# Tuning a minibinder against a dual specificity phosphatase

The target is dual specificity protein phosphatase 18-like from Nototheniidae, possibly a single domain of it.

Target sequence: MAVSQITPSLFLGGAEAALNAPLLSMKGVTLVVNATLSHAGPTLQGVEFVRIPVPDLPCARLGDHFDRVADRIHGNRAGSTLVHCVAGKSRSPALVMAYLMRYRAVTLRQAHRWVISR

Starting 70-residue minibinder: MLSKEEIAKLQKELWREFSEIEKSLPEDKKKSFKILKYTTMDLVKYYLERGESEENIKEFAKEVIKDFLQ

The target's site runs from a loop around Pro58, across a largely hydrophobic helical surface including Leu62, Phe66, Met101 and Leu108, to Arg109, His112 and Ile116. Binder helices 2 and 3 lie against it.

All structures and binding effects here are computed predictions, not laboratory measurements. Each mutant is built on the best design so far, called the current lead.

## p.Asn56Asp

Problem: Determine whether p.Asn56Asp retains, exceeds or falls short of the starting design's predicted binding.

Solution: It exceeds it and becomes the current lead. On helix 3, Asn56 only grazes target Arg109, whereas the negatively charged aspartate forms a salt bridge with it. This probably outweighs binder Leu43 losing contact with target Met97.

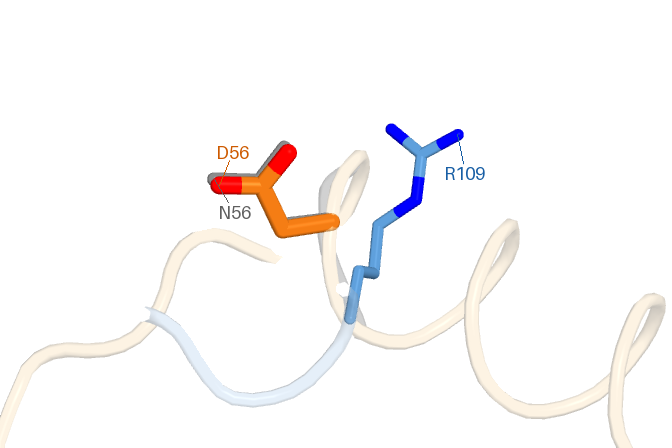
The p.Asn56Asp substitution beside target Arg109, with the old side chain gray, the new one orange and target residues blue. These views use one predicted model apiece and draw its polar contacts as dashes; the text follows the consensus of the predictions, so the two can differ.

## p.Glu63Tyr

Problem: Does p.Glu63Tyr gain or lose predicted affinity relative to the current lead?

Solution: It loses a great deal. Glu63, on helix 3, forms salt bridges with target Arg109 and Arg113. The mutant cannot be placed reliably, so a poor fit for the bulky ring is only a guess.

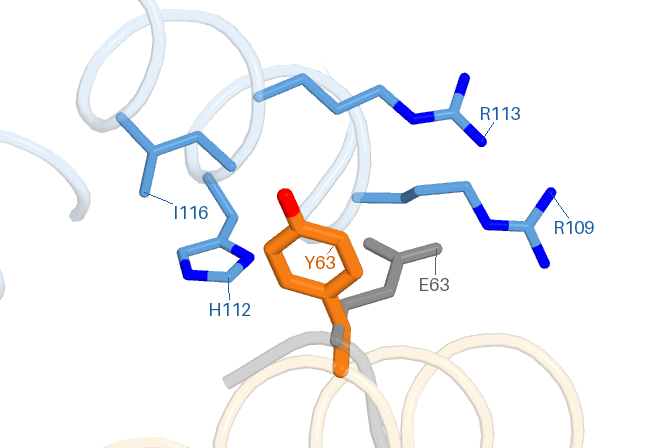
Binder p.Glu63Tyr with target Arg109, His112, Arg113 and Ile116.

## p.Tyr47Phe

Problem: Is p.Tyr47Phe expected to enhance or reduce affinity?

Solution: It is expected to reduce it. On helix 2, either ring meets target Met101 and Leu108, and phenylalanine adds Thr107. The cost may lie elsewhere: among other shifts, helix 3 loses contacts with target His112 and Ile116.

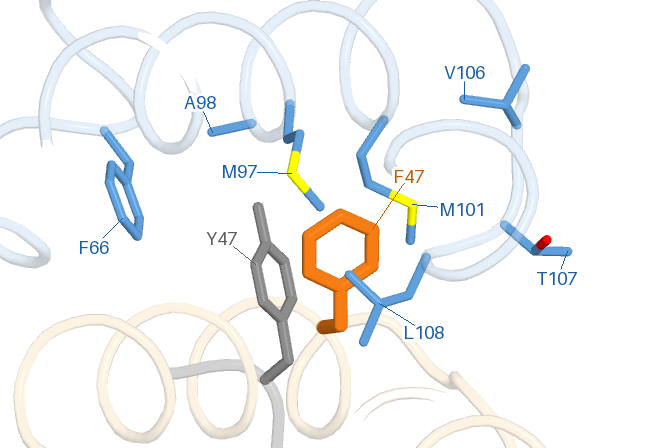
Binder p.Tyr47Phe with target Met101, Thr107 and Leu108.

## p.Glu63Asp

Problem: Is p.Glu63Asp neutral for predicted binding?

Solution: Yes, roughly, so the lead stands. The shorter acid keeps the salt bridge to target Arg109 but loses the one to Arg113, suggesting that the latter matters little.

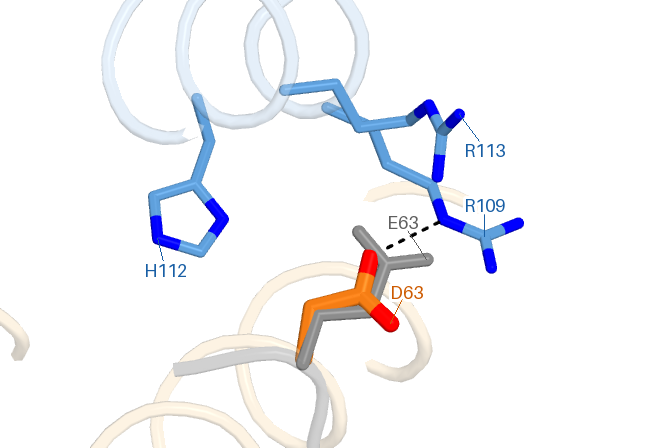
Binder p.Glu63Asp with target Arg109, His112 and Arg113.

## p.Asp42Asn, p.Tyr47Arg and p.Glu59Asp

Problem: Where does a mutant combining p.Asp42Asn, p.Tyr47Arg and p.Glu59Asp land relative to the current lead?

Solution: Below it in predicted binding. On helix 2, Asn42 keeps aspartate's hydrogen bond to the target's Leu62 backbone and adds one to Gly63, but Arg47 gives up tyrosine's packing against target Met101 and Leu108. On helix 3, the shortened Asp59 loses target Arg109. The binder also sits differently, and no single substitution can be blamed.

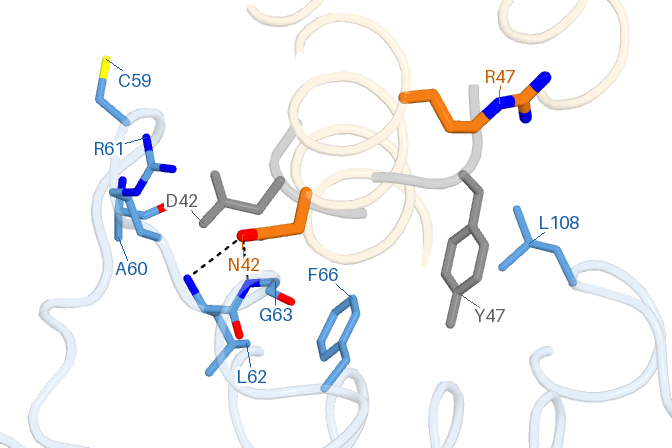
Binder p.Asp42Asn and p.Tyr47Arg with target Leu62, Gly63, Phe66 and Leu108.

## p.Tyr38Phe

Problem: Does p.Tyr38Phe retain, exceed or fall short of the current lead's predicted binding?

Solution: It retains it and is not adopted. Both rings rest against target Pro58 from helix 2, so the hydroxyl appears dispensable.

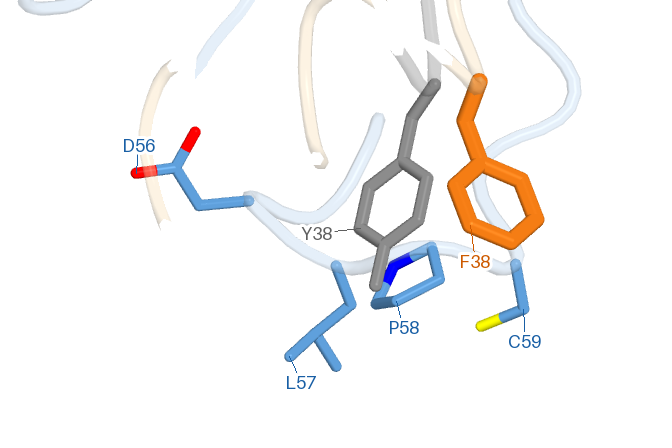
Binder p.Tyr38Phe with the target loop around Pro58.

## p.Tyr46Trp

Problem: Explain whether p.Tyr46Trp gains or loses predicted affinity.

Solution: It gains, and becomes the current lead. Tyr46, on helix 2, touches target Gly63 and Phe66 and hydrogen-bonds to target Asp67. Tryptophan keeps Phe66 and the hydrogen bond, trading Gly63 for packing against target Asp67, Ala98 and Met101. Its larger ring probably covers this hydrophobic patch better while still offering a hydrogen-bond donor.

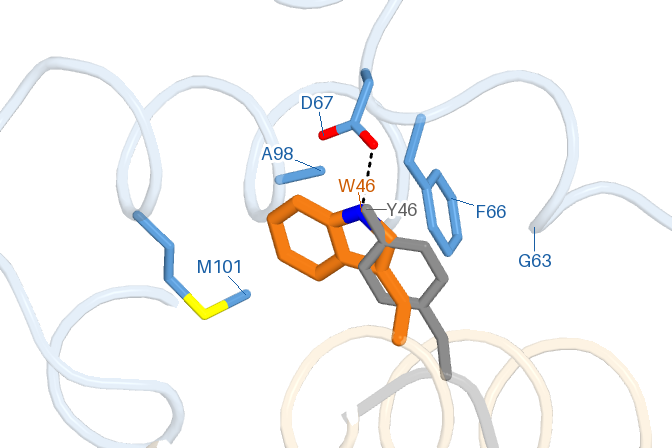
Binder p.Tyr46Trp with target Phe66, Asp67, Ala98 and Met101.

## p.Thr39Val, p.Glu63Asp and p.Asp67His

Problem: Together, are p.Thr39Val, p.Glu63Asp and p.Asp67His expected to enhance or reduce affinity?

Solution: They are expected to enhance it, and all three carry forward. On helix 2, nonpolar Val39 settles against target Leu62 and Ser90, which threonine only brushes. On helix 3, His67 makes fuller contact with target Ile116 than aspartate does, and Asp63 preserves the bridge to target Arg109. Better packing is a plausible cause, though the contributions cannot be separated.

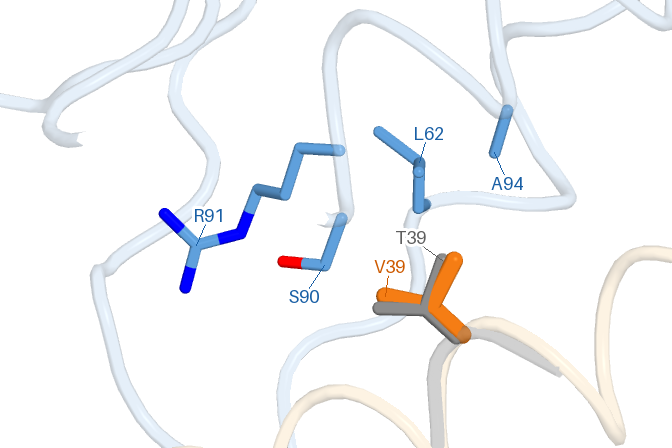
Binder p.Thr39Val with target Leu62, Ser90, Arg91 and Ala94.

## p.Leu36Phe

Problem: Is p.Leu36Phe a neutral change?

Solution: No, it is predicted to be detrimental. Leu36, on helix 2, skims target Ser90, while phenylalanine finds no stable partner. Other binder residues lose contacts with target Pro58 and Met97, so the added bulk may disturb the fit.

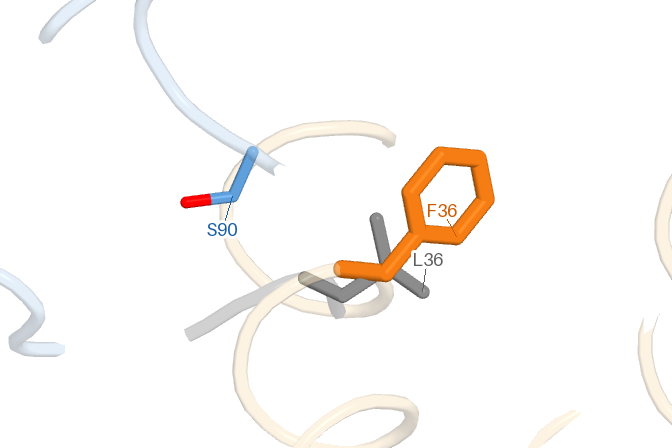
Binder p.Leu36Phe with target Ser90.

## p.Val39Leu

Problem: Where does p.Val39Leu land relative to the current lead?

Solution: Its predicted binding falls below the lead's. Leucine keeps valine's contacts with target Leu62 and Ser90 and adds Arg91, but binder Leu43 loses target Met101 and Leu108. The longer side chain may prop helix 2 away from the surface.

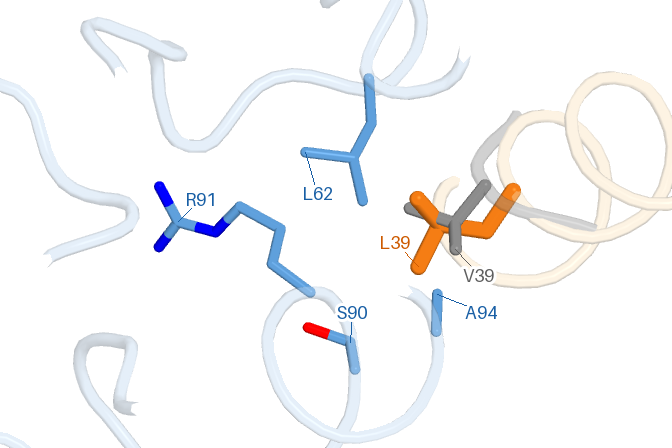
Binder p.Val39Leu with target Leu62, Ser90, Arg91 and Ala94.

## p.Ile35Tyr

Problem: Determine whether p.Ile35Tyr retains, exceeds or falls short of the current lead's modelled binding.

Solution: It retains it, leaving the lead unchanged. Ile35, on helix 2, touches target Asp56 and Pro58, while tyrosine meets Leu57, Pro58 and Arg91. Packing lost elsewhere, against target Leu62 and Ala94, may offset this wider reach.

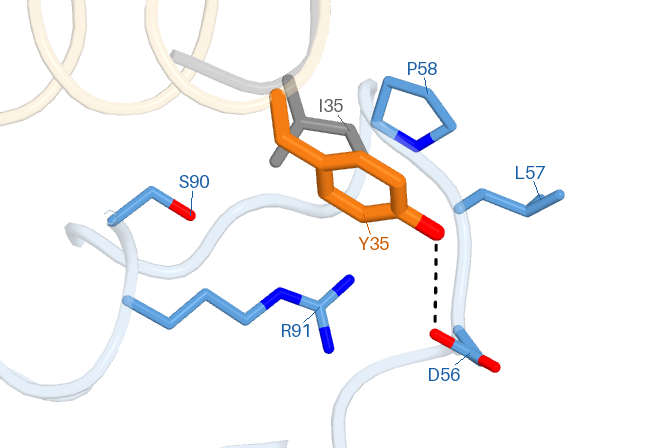
Binder p.Ile35Tyr with target Asp56, Leu57, Pro58 and Arg91.

## p.Asp63Gln

Problem: Does p.Asp63Gln gain or lose affinity?

Solution: Neither; predicted affinity is about the same, and aspartate stays. Uncharged glutamine forfeits the bridge to target Arg109 and only grazes His112. Binder Glu55 now touches that arginine, perhaps compensating.

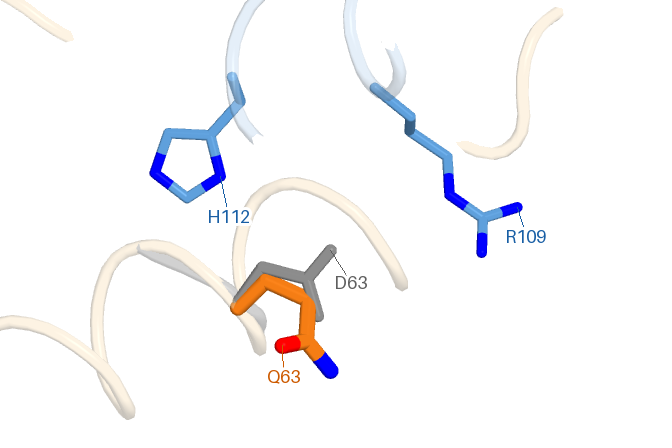
Binder p.Asp63Gln with target Arg109 and His112.

## p.Tyr38Asn

Problem: Is p.Tyr38Asn expected to enhance or reduce affinity?

Solution: It is expected to do neither and is not kept. Tyrosine lies against target Pro58 and Cys59. Asparagine keeps only Pro58 but hydrogen-bonds to its backbone, possibly making up for the missing ring.

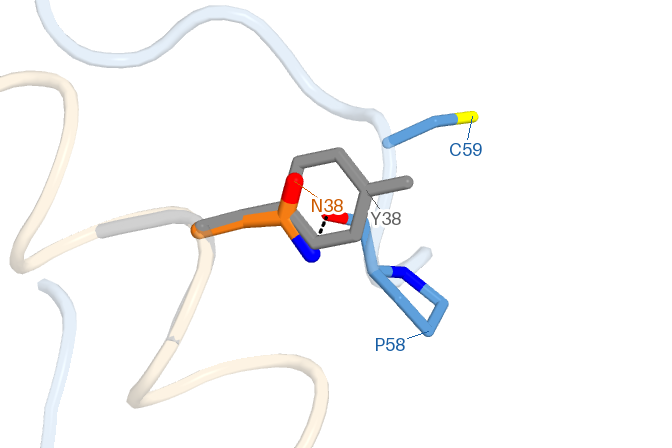
Binder p.Tyr38Asn with target Pro58 and Cys59.

## p.Ile35Trp

Problem: Is p.Ile35Trp neutral for predicted binding?

Solution: Yes, and the lead stands. Tryptophan keeps isoleucine's contacts with target Asp56 and Pro58 and adds Leu57 and Arg91. Extra coverage here may be worth little, or be offset by repulsion as binder Lys45 nears target Arg61.

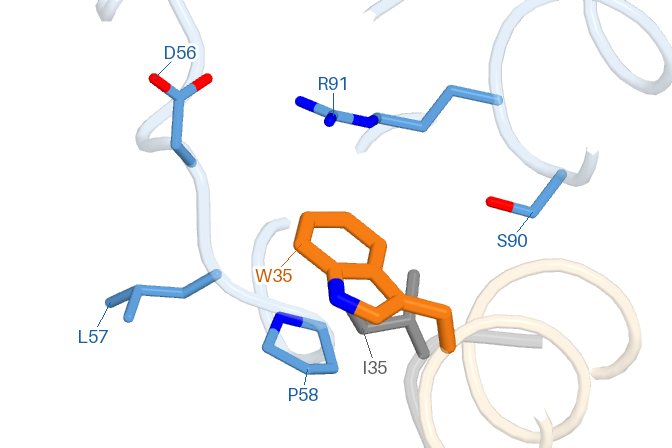
Binder p.Ile35Trp with target Asp56, Leu57, Pro58 and Arg91.

## p.Tyr47Ala

Problem: Where does p.Tyr47Ala land relative to the current lead?

Solution: Above it in predicted binding, so it takes over. Alanine still touches target Leu108 but loses tyrosine's hydrogen bond to that residue's backbone and its contact with target Met101. Binder loop residue Glu52 now supplies the backbone bond and nestles against target Thr107 and Leu108. A small side chain apparently makes room for the loop, which phenylalanine and arginine would not.

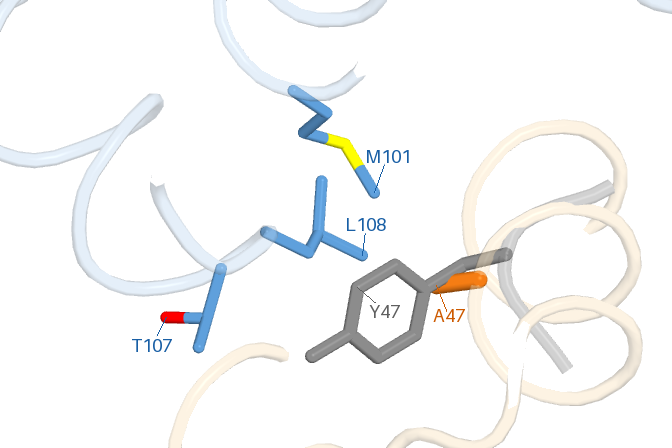
Binder p.Tyr47Ala with target Met101, Thr107 and Leu108.

## p.Tyr38Ile

Problem: Does p.Tyr38Ile retain, exceed or fall short of the current lead's predicted binding?

Solution: It retains it, and tyrosine stays. Isoleucine keeps the contact with target Pro58 and adds Leu57. Every side chain tried here reaches that proline, which may be all the position requires.

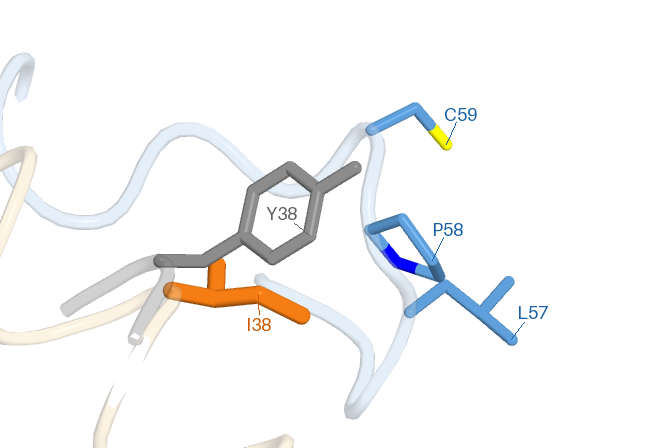
Binder p.Tyr38Ile with target Leu57, Pro58 and Cys59.

## p.His67Lys

Problem: Explain whether p.His67Lys gains or loses affinity.

Solution: Neither; computed affinity is conserved, and histidine stays. Both lean on target Ile116, lysine presumably through its hydrocarbon stem. Elsewhere, the binder gains a contact with target Pro58 and loses one with His112.

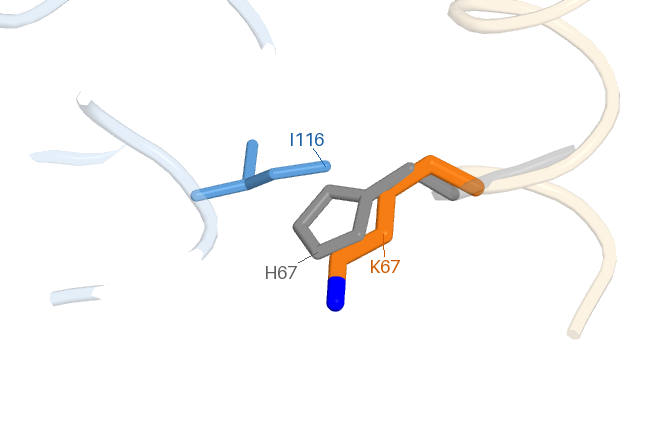
Binder p.His67Lys with target Ile116.

## What this target wants

The best design carries p.Thr39Val, p.Tyr46Trp, p.Tyr47Ala, p.Asn56Asp, p.Glu63Asp and p.Asp67His. It is predicted to bind far better than the start, with a confidently modelled interface.

Final sequence: MLSKEEIAKLQKELWREFSEIEKSLPEDKKKSFKILKYVTMDLVKWALERGESEEDIKEFAKDVIKHFLQ

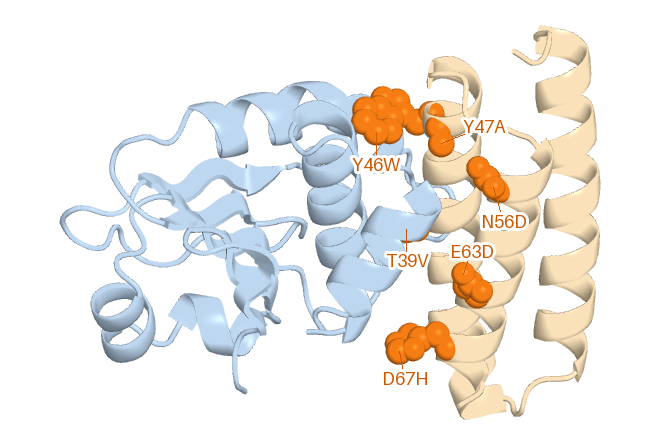
The final complex, with the target pale blue, the binder pale orange and substituted side chains as orange spheres.

On binder helix 2, the predictions favor a closely fitted hydrophobic face: valine rather than leucine at 39, Leu43 against target Phe66, and tryptophan at 46. They favor alanine at 47, with binder Asp42 and Glu52 hydrogen-bonding to the target's backbone on either side of this patch.

On helix 3, they favor acidic residues near target Arg109, notably aspartate at 56, although position 63 also accepts glutamine. Binder Phe60 and Val64 cover target His112, and histidine or lysine at 67 reaches target Ile116.

Binder positions 35 and 38 tolerate several side chains without gain. The predictions argue against phenylalanine at 36 or 47, the combination of Asn42, Arg47 and Asp59, and above all tyrosine at 63.